Fitting a nanobody to a HicB antitoxin

An aspartate juts from a beta strand of the target, a negative charge within reach of two different nanobody loops. The target is a HicB family antitoxin from a type II toxin-antitoxin system in Chloroflexota. Nobody has measured binding here: every structure and outcome below is a computer prediction.

The target sequence: MQDTLHFHIERFDDDGVYYVVSGVEIALTTDGETLEEALRNLREAVELYFEGDNLPKLPKIEVNIEVTAEYA

The starting nanobody: QVQLVESGGGLVQAGGSLRLSCAASGRTDDIKTSGWFRQAPGKEREFVAAIMWRSDRPYYADSVKGRFTISRDNAKNTVYLQMNSLKPEDTAVYYCAADSFHAIITDAAEAFAYWGQGTQVTVSS

Computed backbone of the complex, before any changes:
């Protein structure tokens, strides 16, 4: 049984900013136009993914995002 | 209830192109994702491509990235799969799928609520 699920977030800005969240243990992908929206959509998708499983406790979600720093 | 109808399948030579269409009808207001899966004889159904209707952002299996393009016509409730540089390995029945989740789940095909009947694509060498 999975105790923790890991997701990665990638930021895109090719026609406005958006975030794509991709799962490691389960092949689940979602997105949002802000980080808050993407994480909210992720929580909802994980809840729906496990809805029929009658788990006593949903897995913990860990999210990874990398931020690039550059000199101006 | 949502009905999905595929079209555009057929026989094509290797290196050729086909464009599949998936027209959605019925209660389409609830659809948030659409995609394509395929199943070759003796193989499991596999993910090909998907698009989230709100963002119009496409997602592809590695095996088709760069060759296939998924797109959507919002006015027609239609999703397209442009398949270029076709190979014999692309031979399969292609299924359109749709769901009310704002998410794409590729390792659990039963997660999609609505499916078309499939269209055959055959790529000859």
């Amino acid at each position: 049984m999975q105790d923790t699920l890991h997701f990665h977030i990638e930021r895109f800005d090719d026609d406005g900013v958006y975030y794509v969240v991709s799962g490691v243990e389960i092949a689940l992908t979602t997105d949002g136009e802000t980080l808050e929206e993407a994480l909210r959509n992720l929580r909802e998708a994980v809840e729906l993914y496990f809805e029929g499983d009658n788990l006593p406790k949903l897995p913990k979600i860990e999210v990874n995002i990398e931020v690039t720093a550059e000199y101006a | 209830q949502v009905q999905l109808v595929e079209s555009g399948g057929g026989l094509v030579q290797a290196g050729g192109s086909l464009r599949l269409s998936c027209a959605a009808s019925g209660r389409t207001d609830d659809i948030k994702t659409s995609g394509w899966f395929r199943q070759a004889p003796g193989k499991e159904r596999e993910f090909v491509a998907a698009i989230m209707w709100r963002s119009d952002r496409p997602y592809y299996a590695d095996s088709v990235k760069g060759r296939f393009t998924i797109s959507r016509d919002n006015a027609k409730n239609t999703v397209y799969l442009q398949m270029n540089s076709l190979k014999p390995e692309d031979t399969a029945v292609y299924y359109c799928a749709a769901d009310s989740f704002h998410a794409i789940i590729t390792d659990a095909a039963e997660a999609f609520a609505y499916w078309g009947q499939g269209t055959q694509v055959t790529v000859s060498s």

Residues are numbered sequentially along each chain, without an antibody numbering scheme, which makes that aspartate Asp31. In the binder's CDR2 loop, Ser55 and Tyr59 hydrogen-bond to it, and Met52 lies against the target strand from Thr29 to Asp31. Binder Arg54 forms a salt bridge with target Glu37, while binder Arg57 pairs with target Asp14 and leans on target Tyr18.

The CDR3 loop follows the same strand, with binder His102, Ile104 and Thr106 making backbone hydrogen bonds to target Thr30, Thr29 and Ala27, respectively. Binder Phe101 and Ile105 reach Leu48 and Tyr49 on a target helix. This nanobody is the first working design. Each trial makes substitutions in the working design and is judged against it.

Trial 1 changes alanine 103 to glutamine, isoleucine 105 to leucine and aspartate 107 to leucine. The variant is predicted to bind much less strongly. Beforehand, Ala103 only grazes the target, Ile105 rests on target Leu28 and Tyr49, and Asp107 hydrogen-bonds to the backbone of target Ala27. Leucine lacks aspartate's polar group, but the variant cannot be placed reliably on the target, and no single substitution can be blamed.

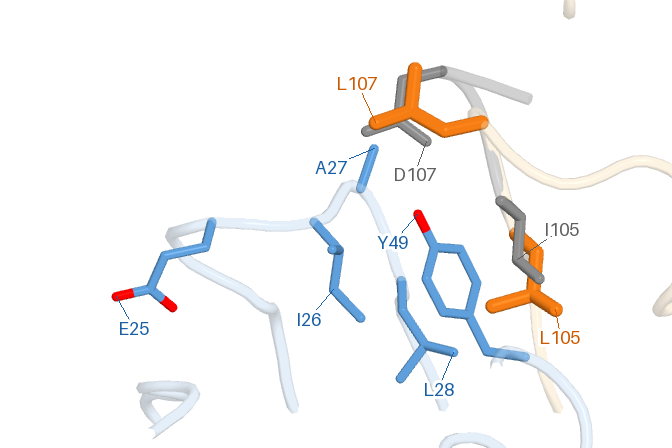
Isoleucine 105 to leucine and aspartate 107 to leucine near target Ala27, Leu28 and Tyr49, with old side chains in gray, new ones in orange and target residues in blue. Dashes in these pictures mark polar contacts in a single prediction; some don't hold up in repeat predictions, and the text doesn't count them.

Trial 2 changes alanine 103 to isoleucine. The expected effect is weaker binding. Alanine's methyl group sits lightly among target Leu28, Thr29, Thr30 and Ala45, between strand and helix. No dependable structure emerges for the variant, though a reasonable inference is that a larger side chain fits this space poorly.

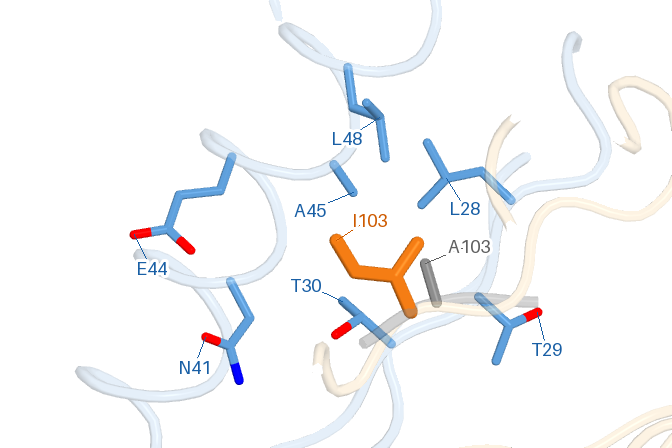
Alanine 103 to isoleucine, with target Leu28, Thr29, Thr30 and Ala45.

Trial 3 changes arginine 57 to threonine, phenylalanine 101 to arginine and threonine 106 to isoleucine. The prediction places it below the working design. It removes both the charge that pairs with target Asp14 and the ring that covers target Leu48, whereas Thr106 bonds through backbone atoms that isoleucine also has. The new contacts are uncertain, as is each substitution's share of the loss.

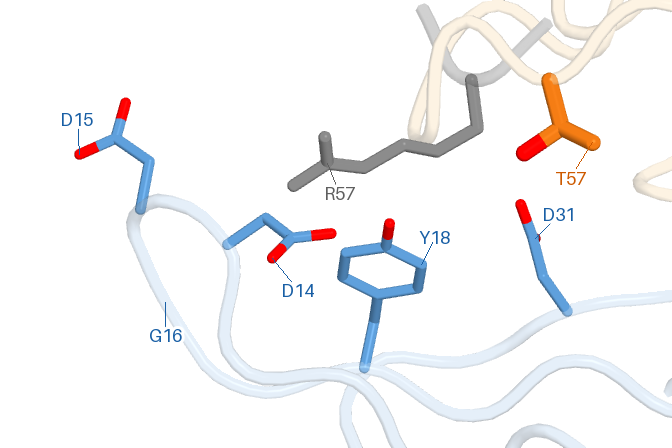
Arginine 57 to threonine, with target Asp14, Tyr18 and Asp31.

Trial 4 changes isoleucine 104 to proline. The computed effect on binding is strongly detrimental. Ile104 pairs backbone to backbone with target Thr29, as neighboring strands do in a sheet. Proline has no amide hydrogen to donate and restricts the backbone's shape, so it plausibly breaks that pairing, although the model offers no firm pose to confirm it.

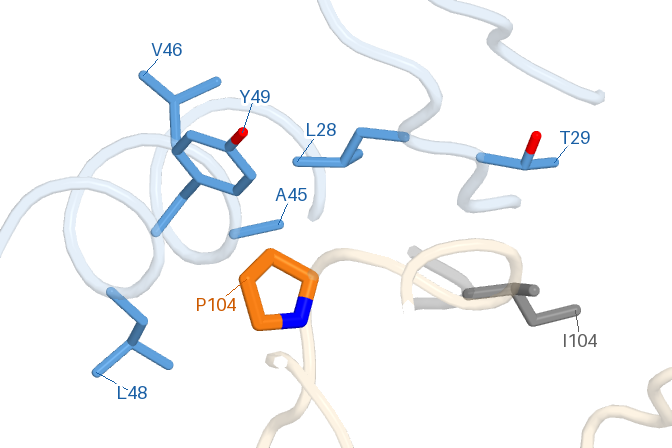
Isoleucine 104 to proline, laid onto the earlier design's pose, with target Leu28, Thr29 and Tyr49.

Trial 5 changes isoleucine 104 to valine, threonine 106 to isoleucine and alanine 108 to arginine. With these substitutions, interaction with the target is expected to be disfavored. Ile104 and Thr106 hold target Thr29 and Ala27 through the backbone, and Ala108 has no lasting contact. The variant's placement is unresolved, and the old contacts do not explain the loss.

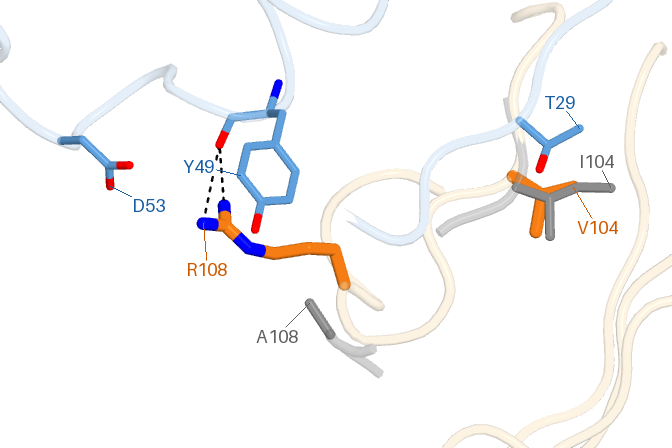
Isoleucine 104 to valine and alanine 108 to arginine, with target Thr29, Tyr49 and Asp53.

Trial 6 changes arginine 57 to glutamine. This variant is predicted to bind less strongly. Arginine forms a salt bridge with target Asp14, and it both hydrogen-bonds to and lies against target Tyr18. Where glutamine would sit is unclear, but it is shorter and neutral, which suggests that polarity alone cannot replace arginine's reach and charge.

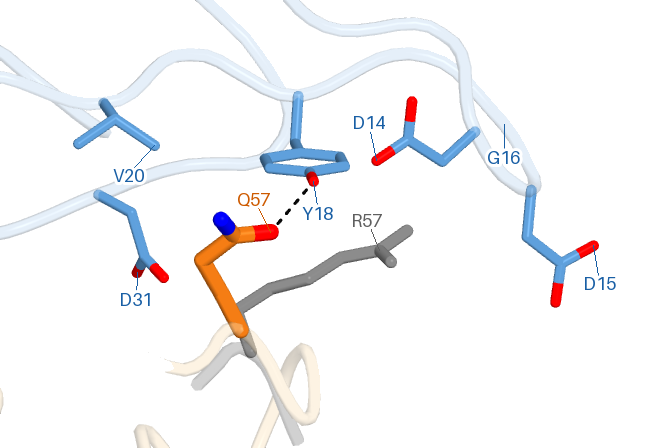
Arginine 57 to glutamine, with target Asp14, Tyr18 and Val20.

Trial 7 changes histidine 102 to arginine, alanine 108 to arginine and alanine 111 to threonine. The expected effect is stronger binding, and the variant becomes the working design. Arg102 keeps the backbone bond to target Thr30, trading histidine's hydrogen bonds to Asp31 and contact with Asn41 for salt bridges to target Asp31 and Glu37. Neither alanine has a steady partner, but Arg108 pairs with target Asp53, lies along Tyr49 and bonds to its backbone, while Thr111 meets target Leu48.

Nearby, binder Ile105 gains contact with target Leu48, and binder Asp107 with target Tyr49. Positive charges at both acidic ends of the site make chemical sense, but the credit belongs to the set. Arg108 also appears in the unsuccessful trial 5, so it guarantees nothing by itself.

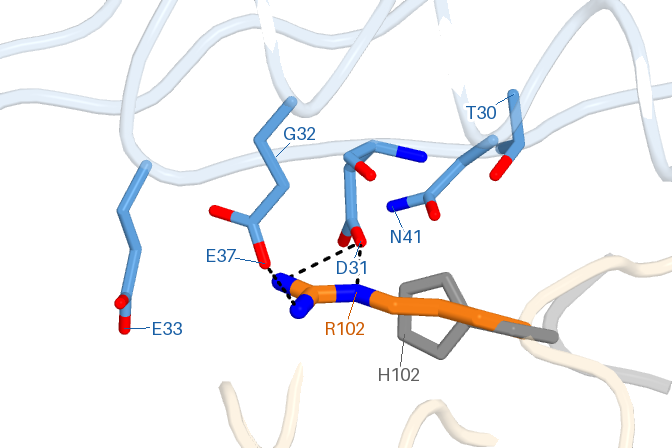
Histidine 102 to arginine, with target Thr30, Asp31, Glu37 and Asn41.

Trial 8 changes arginine 57 to threonine, this time alone. Modelling places it far below the working design. Threonine only brushes target Tyr18, losing the hydrogen bond there and the salt bridge to Asp14. Binder Phe101 picks up contacts with target Glu44 and Ala45, evidently too little to compensate. As with glutamine, a shorter, uncharged residue seems unable to do arginine's job.

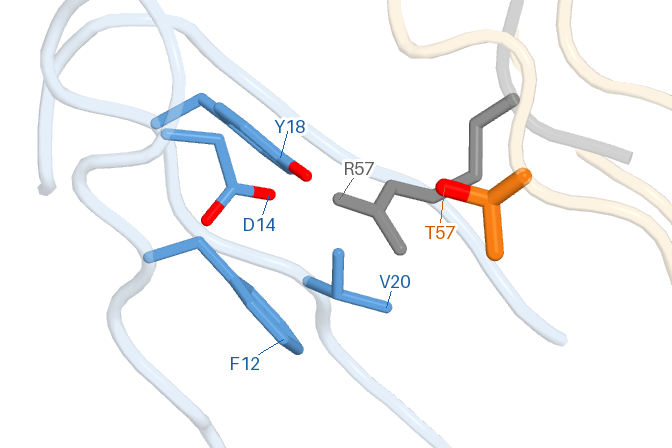
Arginine 57 to threonine, with target Phe12, Asp14, Tyr18 and Val20.

Trial 9 changes arginine 57 to asparagine, alanine 103 to isoleucine and isoleucine 104 to valine. The predicted effect on binding is severely detrimental, and no trustworthy pose results. The variant gives up the arginine that holds target Asp14 and Tyr18 and adds bulk near target Thr29 and Ala45. Both moves have been costly alone, though their contributions here cannot be separated from valine's.

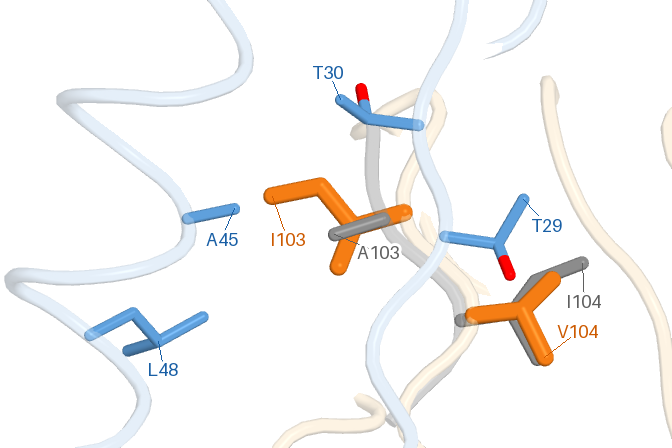
Alanine 103 to isoleucine and isoleucine 104 to valine, with target Thr29, Thr30, Ala45 and Leu48.

Trial 10 changes arginine 54 to leucine, alanine 103 to phenylalanine and isoleucine 104 to proline. In this variant, interaction with the target is computed to be heavily disfavored. Arg54, which in the working design now pairs with target Glu33, loses its charge, and a large ring replaces the methyl beside target Ala45. The new arrangement is uncertain, but trial 4 suggests that proline opposite target Thr29 could be damaging enough on its own.

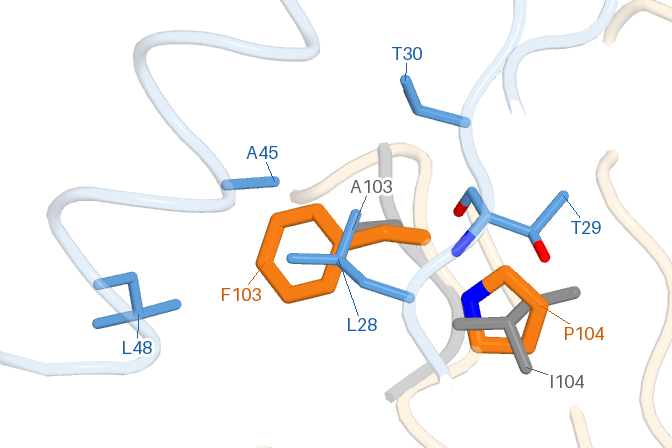
Alanine 103 to phenylalanine and isoleucine 104 to proline, with target Leu28, Thr29, Thr30 and Ala45.

Trial 11 changes methionine 52 to asparagine. The variant is predicted to bind far less strongly. Methionine lies across target Thr30 and Asp31, and asparagine replaces that packing with a hydrogen bond to Asp31. Losses spread into CDR3: Arg102 drops its backbone bond to target Thr30, Ile105 leaves target Leu48, and Asp107 loses its bond to target Ala27. Methionine may help seat the whole interface in a way that a new hydrogen bond cannot.

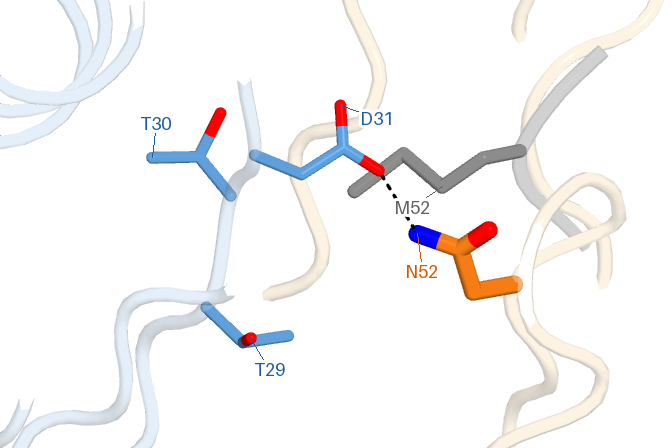
Methionine 52 to asparagine, with target Thr29, Thr30 and Asp31.

Trial 12 changes alanine 103 to asparagine. Binding is expected to get weaker. Asparagine presses against target Ala45, which alanine only skims, but binder Phe101 and Ile105 both lose target Leu48, and Asp107 loses its bond to the backbone of target Ala27. A new contact between binder Arg57 and target Phe12 does not make up for it. As with isoleucine, the extra bulk may nudge the loop out of place.

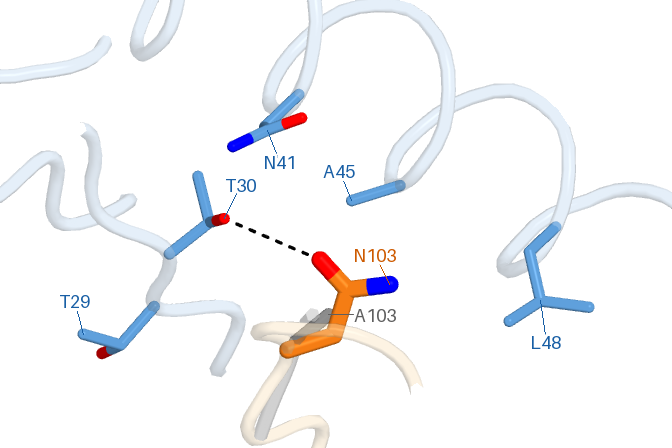
Alanine 103 to asparagine, with target Thr30, Asn41, Ala45 and Leu48.

Trial 13 changes serine 55 to tyrosine, arginine 102 to serine and aspartate 107 to valine. The calculation puts it far below the working design. Ser55 by now makes only glancing contact with target Asp31, but Arg102 bridges to target Asp31 and Glu37, and Asp107 hydrogen-bonds to target Ala27 and Tyr49. Removing these charged anchors is a plausible cause, though there is no reliable structure and the bulky tyrosine may also matter.

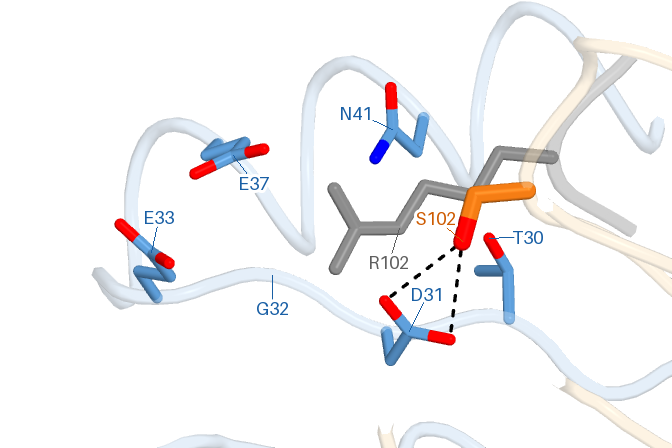
Arginine 102 to serine, with target Asp31, Glu33 and Glu37.

Trial 14 changes isoleucine 104 to valine alone. The modelled effect on binding is detrimental. Valine is just one carbon smaller and keeps the backbone pairing with target Thr29, so the contacts do not explain the result. It does suggest that this mild-looking substitution may contribute to the losses in trials 5 and 9.

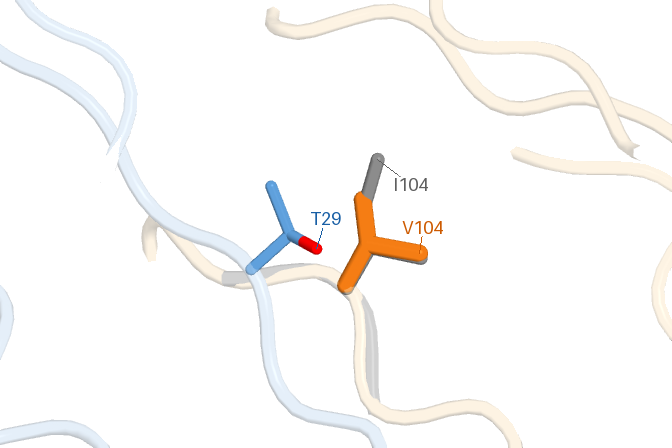
Isoleucine 104 to valine, with target Thr29.

Trial 15 changes methionine 52 to isoleucine, arginine 54 to leucine and arginine 57 to glycine. With these substitutions, interaction with the target is predicted to be disfavored. Ile52 still touches target Thr30 but no longer Asp31. Leu54 exchanges the salt bridge to target Glu33 for a backbone hydrogen bond to Asp31 and packing from Asp31 to Glu33. Gly57 holds neither target Asp14 nor Tyr18. Leucine's new contacts may offset some of that loss, but the trial cannot isolate them.

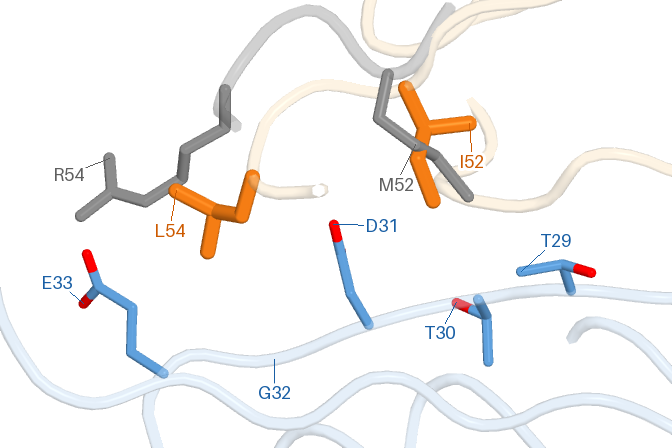
Arginine 54 to leucine and methionine 52 to isoleucine, with the old binder laid onto the new pose beside target Thr29 through Glu33.

Trial 16 changes arginine 54 to proline. The variant is predicted to bind more strongly and becomes the working design. Proline gives up the salt bridge to target Glu33 and makes no persistent contact of its own, but binder Arg57 now pairs with that glutamate. The benefit is presumably indirect: proline may stiffen CDR2 in a useful shape, or removing one arginine may free Glu33 for another.

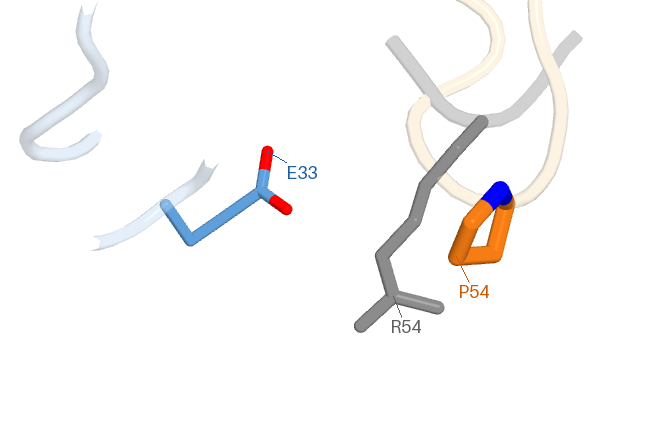
Arginine 54 to proline, with target Glu33.

Trial 17 changes alanine 103 to proline, aspartate 107 to asparagine and arginine 108 to histidine. The expected effect is much weaker binding. In the working design, Ala103 sits by target Thr29 and Thr30, Asp107 bonds to target Ala27 and Tyr49, and Arg108 pairs with target Asp53. Proline could distort the loop, asparagine removes a charge, and histidine is shorter than arginine and mostly neutral. Without a settled pose, any of these could be responsible.

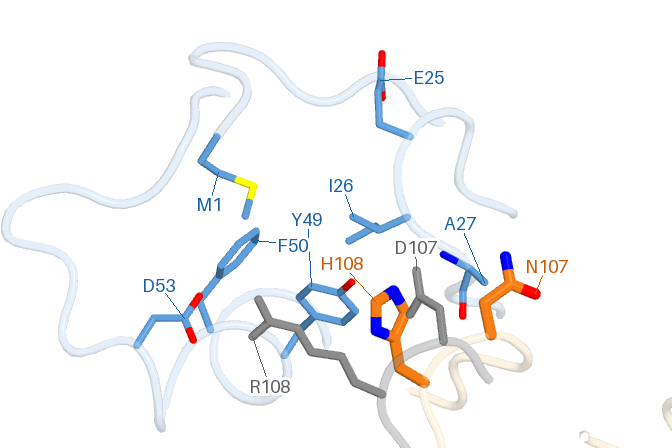
Aspartate 107 to asparagine and arginine 108 to histidine, laid onto the earlier design's pose, with target Ala27, Tyr49 and Asp53.

The best design overall comes from trial 16, combining Pro54 with Arg102, Arg108 and Thr111 from trial 7. It is predicted to be far better than the starting nanobody, with moderate confidence in the modelled interface.

Its sequence: QVQLVESGGGLVQAGGSLRLSCAASGRTDDIKTSGWFRQAPGKEREFVAAIMWPSDRPYYADSVKGRFTISRDNAKNTVYLQMNSLKPEDTAVYYCAADSFRAIITDRAETFAYWGQGTQVTVSS

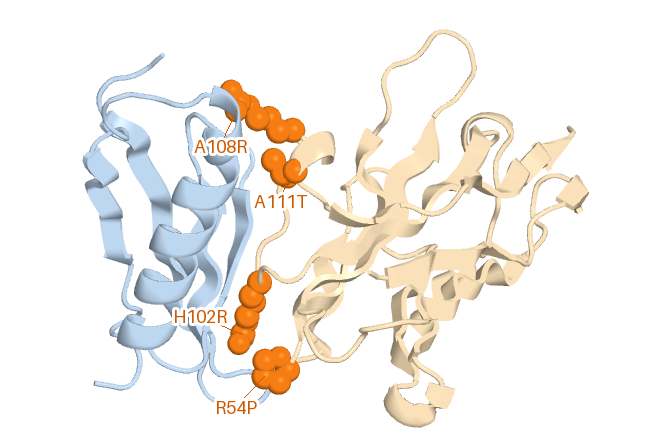
The whole final complex, with the target in pale blue, the binder in pale orange and the side chains that differ from the start as orange spheres.

The predictions favor a binder that runs its CDR3 backbone along target Ala27 to Thr30, bonding through positions 102, 104 and 106, and offers long, positive side chains to the surrounding acids. In the final model, binder Arg102 meets target Asp31, Glu33 and Glu37, and Arg108 meets target Asp53. Binder Arg57 rests on target Tyr18 and pairs with Glu33 in place of Asp14. Hydrogen bonds from binder Tyr59 to target Asp31, and from binder Asp107 to target Ala27 and Tyr49, complete the polar contacts.

They also favor nonpolar packing, with binder Met52 on the target strand and Phe101, Ile105 and Thr111 gathered around target Leu48. Position 103 does best as a small alanine, and 104 as isoleucine rather than valine. The things to avoid are bulk at 103, a shorter neutral residue at 57, asparagine in place of methionine at 52, and proline within the stretch of CDR3 that pairs with the target. At position 54, outside that stretch, the predictions prefer proline to arginine even at the price of its salt bridge.